Student: The target is an M67 family metallopeptidase from Pedomonas: MPHQGEKLAAVALSPAQRQAILAEAVAAGTRECCGLLVGRRDGDLARVIAVVPARNVAREPERFFEIDPRLLIATHRAAREAGETILGWYHSHPRGDVLPSECDAAHAVEAGKVWLVVAGGAIGAYVAEERGVVAGRFRPLPLQVISPPETEESGNGNR

The starting design is a 76-residue minibinder: MKEKREEILKAAFSALKAYRELIGDDEEEEPSVLFSLIRNALYDHISEEALKILKKFRKMSAKELAKFLDKELEER

Predicted complex (target, then binder):
């Protein structure tokens, strides 16, 4: 009996989460914006519960992103405590398109992580795989934009 | 000019130091994040040598990775 996990088939954002990511990319101008995607696997769906914007601490933020390591650790711990995980991350291509770059592909070494690439008012979604068809490392994912569930509204009611 | 192996390993070691400062004595509790921090820190290291090193590190446990970096850049 194989114990293979179910392949990820889609990633879901709320309309507000999508808008926040797009607005951050615009606000960053010629620099890459970046951040973390926190949530849960719901069967073959990666459901984003929180979008955690990060300061891009890369030496050349117009070409690269590096998530603030303090935020990465803090977010990892908070997610684990909440029964959630870091599903992946997002970053923008200020002068490019929604396709992952060769640099993205070279660093997509954590299989199963979701990558969102933001460009030109659009978001491309991918999952990292050892033999993905996009740049040899990514499989395209449908990006579903769905209303938040009751539990998310209840959990975020006072902010 | 090709990026030196030493520079790549110093960047990875800096990520290990940051990990230890933030995690403290609980390194065994958070091993999955160490590699993510190293990958994150090496993102602007795009040379063939850097990518080979990153792939090697992905195959290591957090304990093996920390021991390797300690030995490569600090004997004591």
């Amino acid at each position: 009996m194989p114990h293979q996990g179910e392949k990820l088939a889609a990633v879901a954002l709320s309309p507000a989460q999508r808008q926040a990511i797009l607005a951050e990319a615009v606000a960053a101008g010629t620099r890459e914006c970046c951040g973390l995607l926190v949530g849960r696997r719901d069967g073959d769906l990666a459901r984003v519960i929180a979008v955690v914007p990060a300061r891009n601490v890369a030496r050349e933020p117009e070409r690269f992103f590096e998530i603030d390591p303090r935020l990465l650790i803090a977010t990892h711990r908070a997610a684990r405590e909440a029964g959630e995980t870091i599903l992946g991350w997002y970053h923008s291509h200020p002068r490019g398109d929604v396709l992952p770059s060769e640099c993205d592909a070279a660093h997509a070494v954590e299989a199963g992580k979701v990558w969102l690439v933001v460009a030109g008012g659009a978001i491309g979604a991918y999952v990292a795989e050892e033999r993905g068809v996009v740049a040899g490392r990514f499989r395209p994912l449908p990006l579903q934009v769905i209303s938040p569930p009751e539990t998310e509204e209840s959990g975020n009611g006072n902010r | 000019m090709k990026e030196k192996r030493e520079e790549i390993l110093k960047a990875a070691f800096s990520a290990l130091k940051a990990y230890r400062e933030l995690i403290g004595d609980d390194e065994e509790e958070e091993p999955s994040v160490l590699f993510s921090l190293i990958r994150n820190a090496l993102y602007d290291h795009i040379s063939e040598e850097a990518l080979k090193i990153l792939k090697k590190f992905r195959k290591m446990s957090a304990k093996e990775l920390a021991k390797f970096l300690d030995k490569e850049l600090e004997e004591r």

Where do they meet?

Tutor: The binder's three helices and their loops cover a target helix bearing P69, I73 and H76, the loop from F64 to I67, and a patch around H107 and E110. Residues we name up to 58 are the binder's, and those from 59 onward are the target's. All structures and binding effects are predictions, not measurements, and may be mistaken.

Student: What does N40K+Y43V do?

Tutor: N40, in helix 2, hydrogen-bonds to the target's I67 backbone. Y43, in the following loop, nestles among F64, F65, C103, H107 and W115 and bonds to D104. The variant is a far poorer predicted binder, with no reliable placement. Either lost hydrogen bond, or the missing ring, could be responsible.

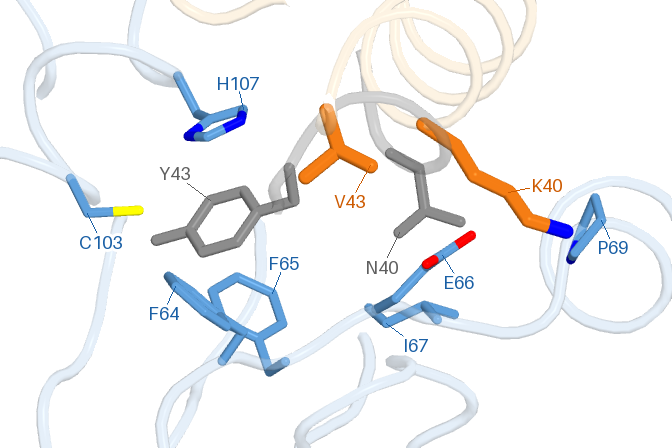
N40K+Y43V near target F64, I67 and H107, with old side chains gray, new ones orange and target residues blue. The close-ups each come from a single predicted structure, whose polar contacts are dashed; some don't hold up in repeat predictions, and the text doesn't count them.

Student: And Y19R?

Tutor: Y19, in helix 1, only grazes target I73. The mutation is predicted to be strongly deleterious, and the model cannot settle on a pose. So little contact doesn't explain this; perhaps the ring supports the binder's fold.

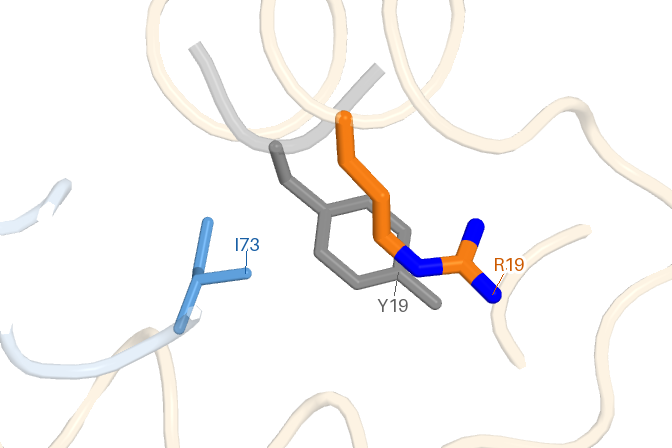
Y19R beside target I73, overlaid on the earlier pose.

Student: What about V33L?

Tutor: V33, in helix 2, rests against target H76. The variant is more likely to bind, by the model, and becomes the incumbent, the design that further trials build on and are compared with. Leucine keeps that contact, and its extra reach may fit the ring better.

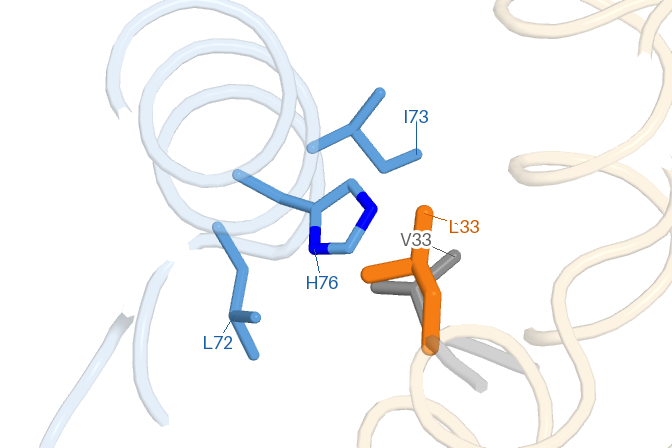
V33L with target L72, I73 and H76.

Student: How does E30F+I46D fare?

Tutor: Both are loop positions. E30 has no steady contact in the incumbent, while I46 touches target C103. This is a poorer predicted binder. F30 reaches H76, but D46 loses C103 and the pose shifts, taking L33 off H76. Losing a hydrophobic contact may outweigh gaining one.

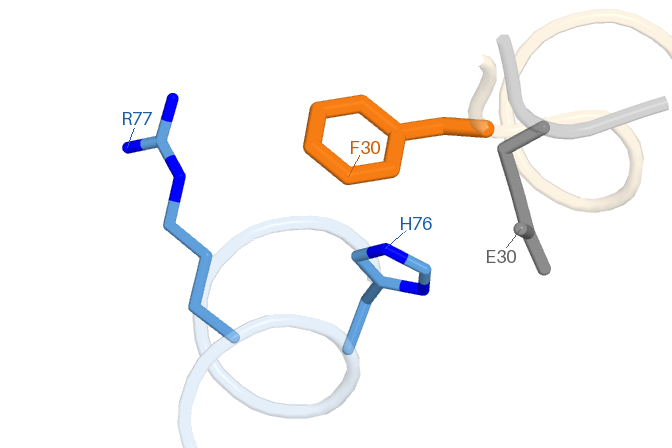
E30F near target H76 and R77, with the old binder overlaid on the new pose.

Student: And L51E+L54I?

Tutor: In helix 3, L51 meets target A106, and L54 meets H107 and V109. The pair is predicted to be highly deleterious, leaving the pose uncertain. Charge against a nonpolar surface or altered branching could each spoil the fit.

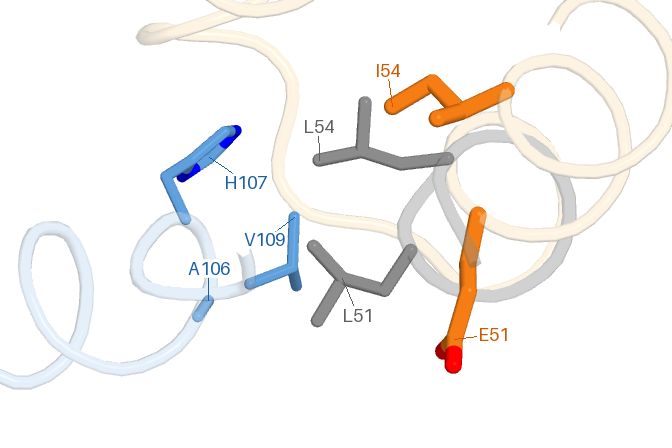
L51E+L54I by target A106, H107 and V109.

Student: What happens with A18K+Y43W?

Tutor: A18, in helix 1, just brushes I73, while Y43 occupies its aromatic pocket. By the model, binding is much less likely, and no convincing complex emerges. Tryptophan is bulkier and lacks the hydroxyl for D104, though the lysine may also be at fault.

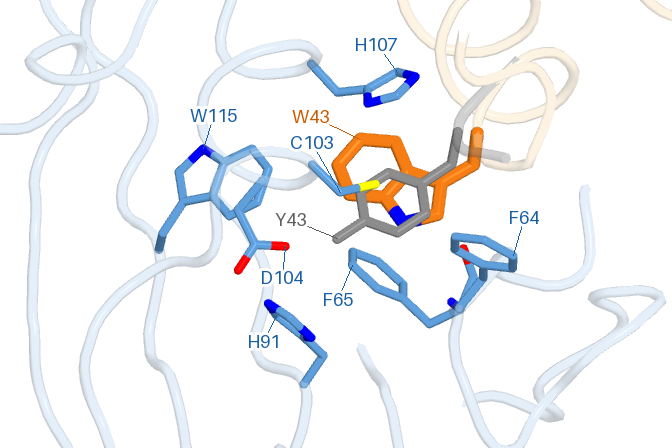
Y43W among target F64, F65, D104, H107 and W115.

Student: What of H45Y?

Tutor: H45, in the loop, hydrogen-bonds to target R59. The result is a much poorer predicted binder. Tyrosine keeps that bond, lies against R59 and adds a backbone bond to H107, while binder R39 loses packing with E110. These changes hardly explain so large a drop.

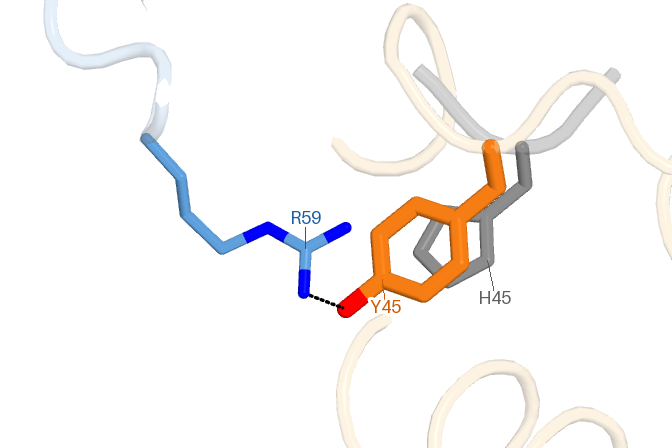
H45Y beside target R59.

Student: And A18I+H45Y?

Tutor: A18 again starts with a glancing touch on I73, and H45 with its bond to R59. This combination is predicted to be beneficial and becomes the incumbent. I18 reaches P69, while Y45 leans on R59 and its backbone bonds to H107. Since H45Y alone fares badly, A18I makes the difference here, plausibly by extending the hydrophobic contact.

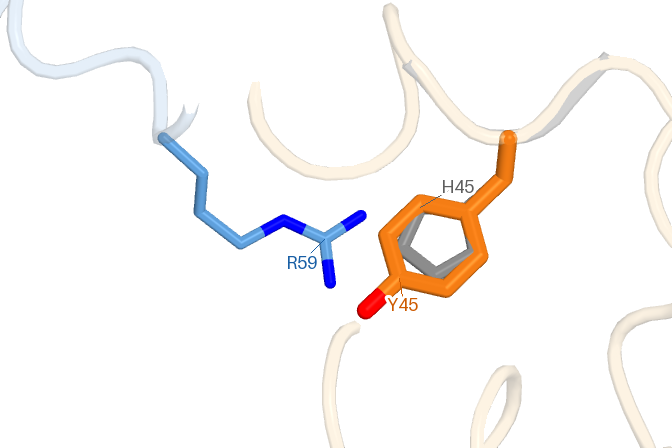
H45Y, in the double mutant, beside target R59.

Student: What does I23Y+L33S give?

Tutor: I23, in helix 1, lies against target I73 and R77, and L33 against H76. It gives a far poorer predicted binder. Both replacements keep those neighbors, but binder S36 switches its hydrogen bond from E110 to H76. Serine may cover H76 too thinly, or tyrosine may crowd the helix.

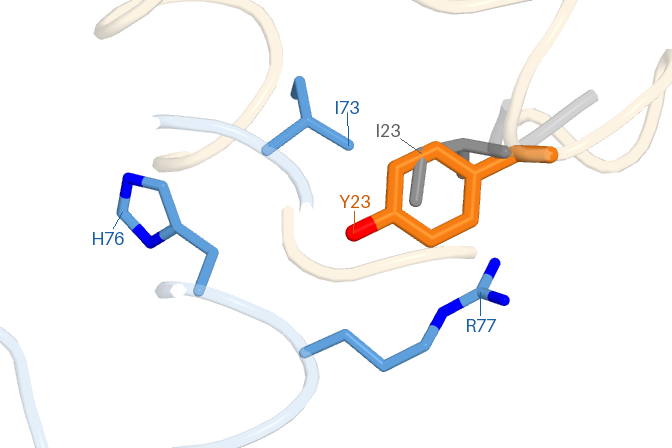
I23Y with target I73, H76 and R77.

Student: And E21Q?

Tutor: E21, in helix 1, forms a salt bridge with target R70. The variant is less likely to bind, by the model. Glutamine still hydrogen-bonds to R70, which suggests that the charge itself helps.

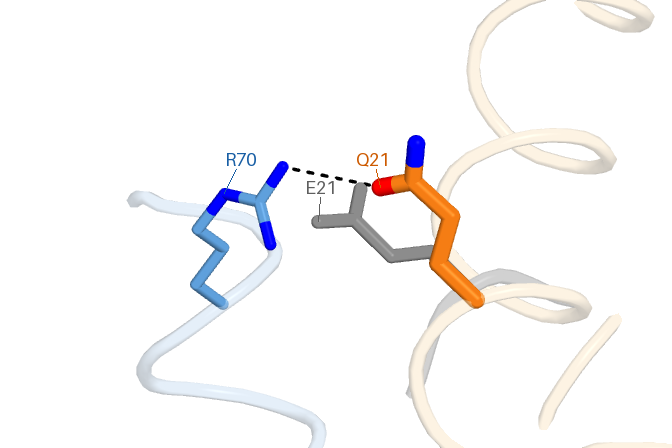
E21Q facing target R70.

Student: How about F35R?

Tutor: F35, in helix 2, covers target V109 and E110. The prediction is strongly deleterious. Arginine bonds to the V109 backbone, but the ring's packing goes, as do helix 1 contacts with R70 and I73. Despite the nearby acid, this spot seems to favor a fitted nonpolar group.

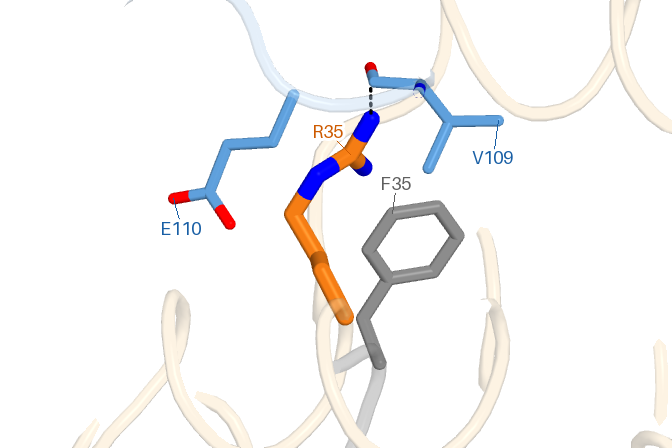
F35R near target V109 and E110.

Student: And A41I?

Tutor: A41, in helix 2, scarcely reaches target E66. The model makes this variant much less likely to bind. Isoleucine gains P69, while binder R58 loses V109. A side chain branched so near the backbone may fit poorly, but the contacts leave the cause unclear.

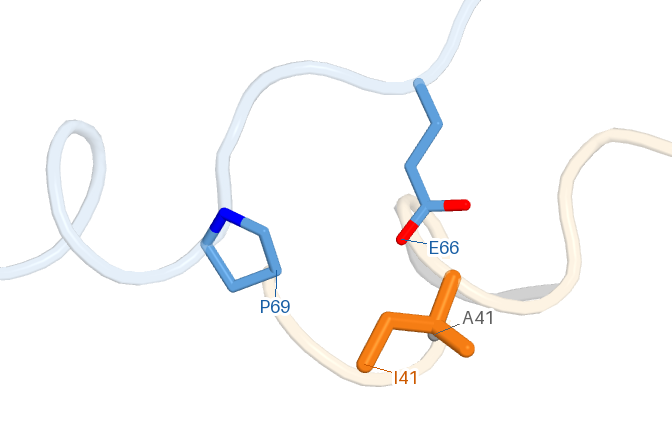
A41I near target E66 and P69.

Student: What about R39D+Y43L?

Tutor: R39, in helix 2, lies along W89, H107 and V109 and pairs with E110; Y43 fills its pocket. Together the mutations make a far poorer predicted binder. D39 keeps only V109, and L43 only F65 and H107. The lost salt bridge and the emptier pocket are both plausible causes.

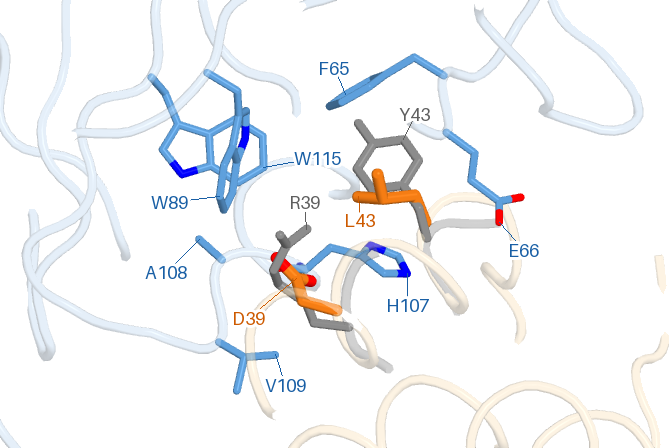
R39D+Y43L among target F65, W89, H107, V109 and W115.

Student: And N40L?

Tutor: N40 sits against E66, I67 and L72, bonding to the I67 backbone. This mutation is predicted to be severely deleterious, with no dependable pose. Leucine is similar in size but cannot make that bond, so the amide probably matters.

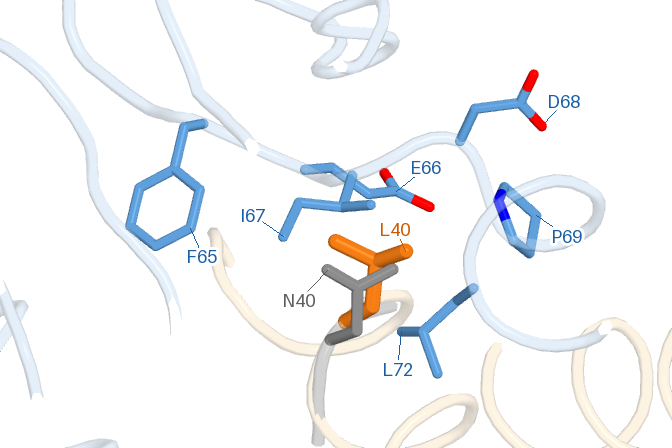
N40L near target E66, I67 and L72, overlaid on the earlier pose.

Student: What does F35W do?

Tutor: F35 is the ring over V109 and E110. Binding becomes far less likely, by the model. Tryptophan keeps both neighbors, and contacts even appear elsewhere, so they don't account for the result. The site may suit phenylalanine's particular shape.

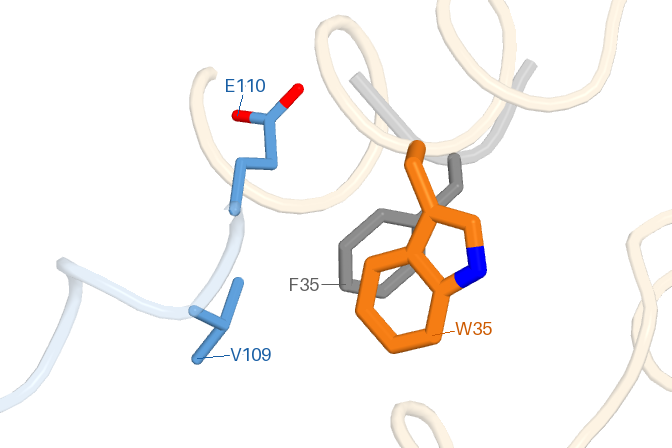
F35W against target V109 and E110.

Student: And D44G?

Tutor: D44, in the loop, touches target F64 and forms a salt bridge with R59. The variant is a better predicted binder and takes over as incumbent. Glycine only skims F64 and C103, while binder L54 gains contact with H107. Backbone freedom beside Y43 may be worth more than the salt bridge.

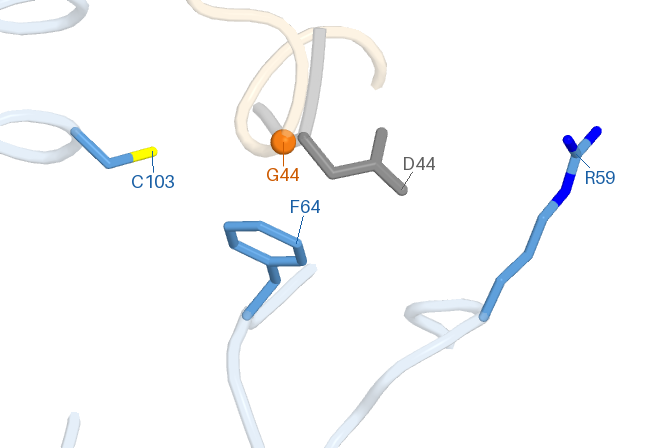
D44G near target R59, F64 and C103.

Student: How does E30F+A41R fare?

Tutor: E30 now touches H76, and A41 is just within reach of E66. The pair is predicted to be beneficial and is kept. F30 spans H76 and R77, and binder E29 gains a salt bridge with R80. R41 sits near the like-charged R59, so F30 looks the likelier contributor, though neither is tested alone.

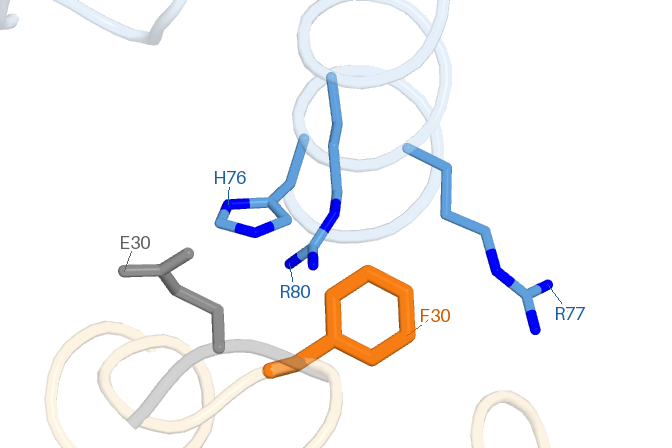
E30F with target H76, R77 and R80.

Student: Where does that leave the design?

Tutor: That variant is the best overall, a far better predicted binder than the start, with a confidently modelled interface. It carries A18I+E30F+V33L+A41R+D44G+H45Y: MKEKREEILKAAFSALKIYRELIGDDEEEFPSLLFSLIRNRLYGYISEEALKILKKFRKMSAKELAKFLDKELEER

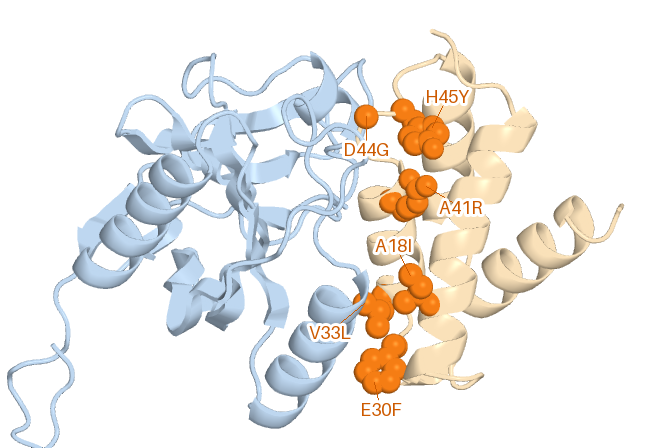
The final complex, with the target pale blue, the binder pale orange and changed side chains as orange spheres.

Student: So what does this target want?

Tutor: The predictions favor a polar core contact, N40 bonding to the I67 backbone, beside Y43 in the aromatic pocket, although Y43 is only ever changed alongside another position. They favor hydrophobic cover on the target helix, from I18, L33 and probably F30, and on the patch from C103 to V109, from F35 and probably I46, L51 and L54. Charge pairs well at E21 with R70, and apparently at R39 with E110, while glycine suits position 44.

They argue against arginine at 19, arginine or tryptophan at 35, leucine at 40, isoleucine at 41, and tyrosine at 45 without I18. An added contact is no guarantee of better predicted binding.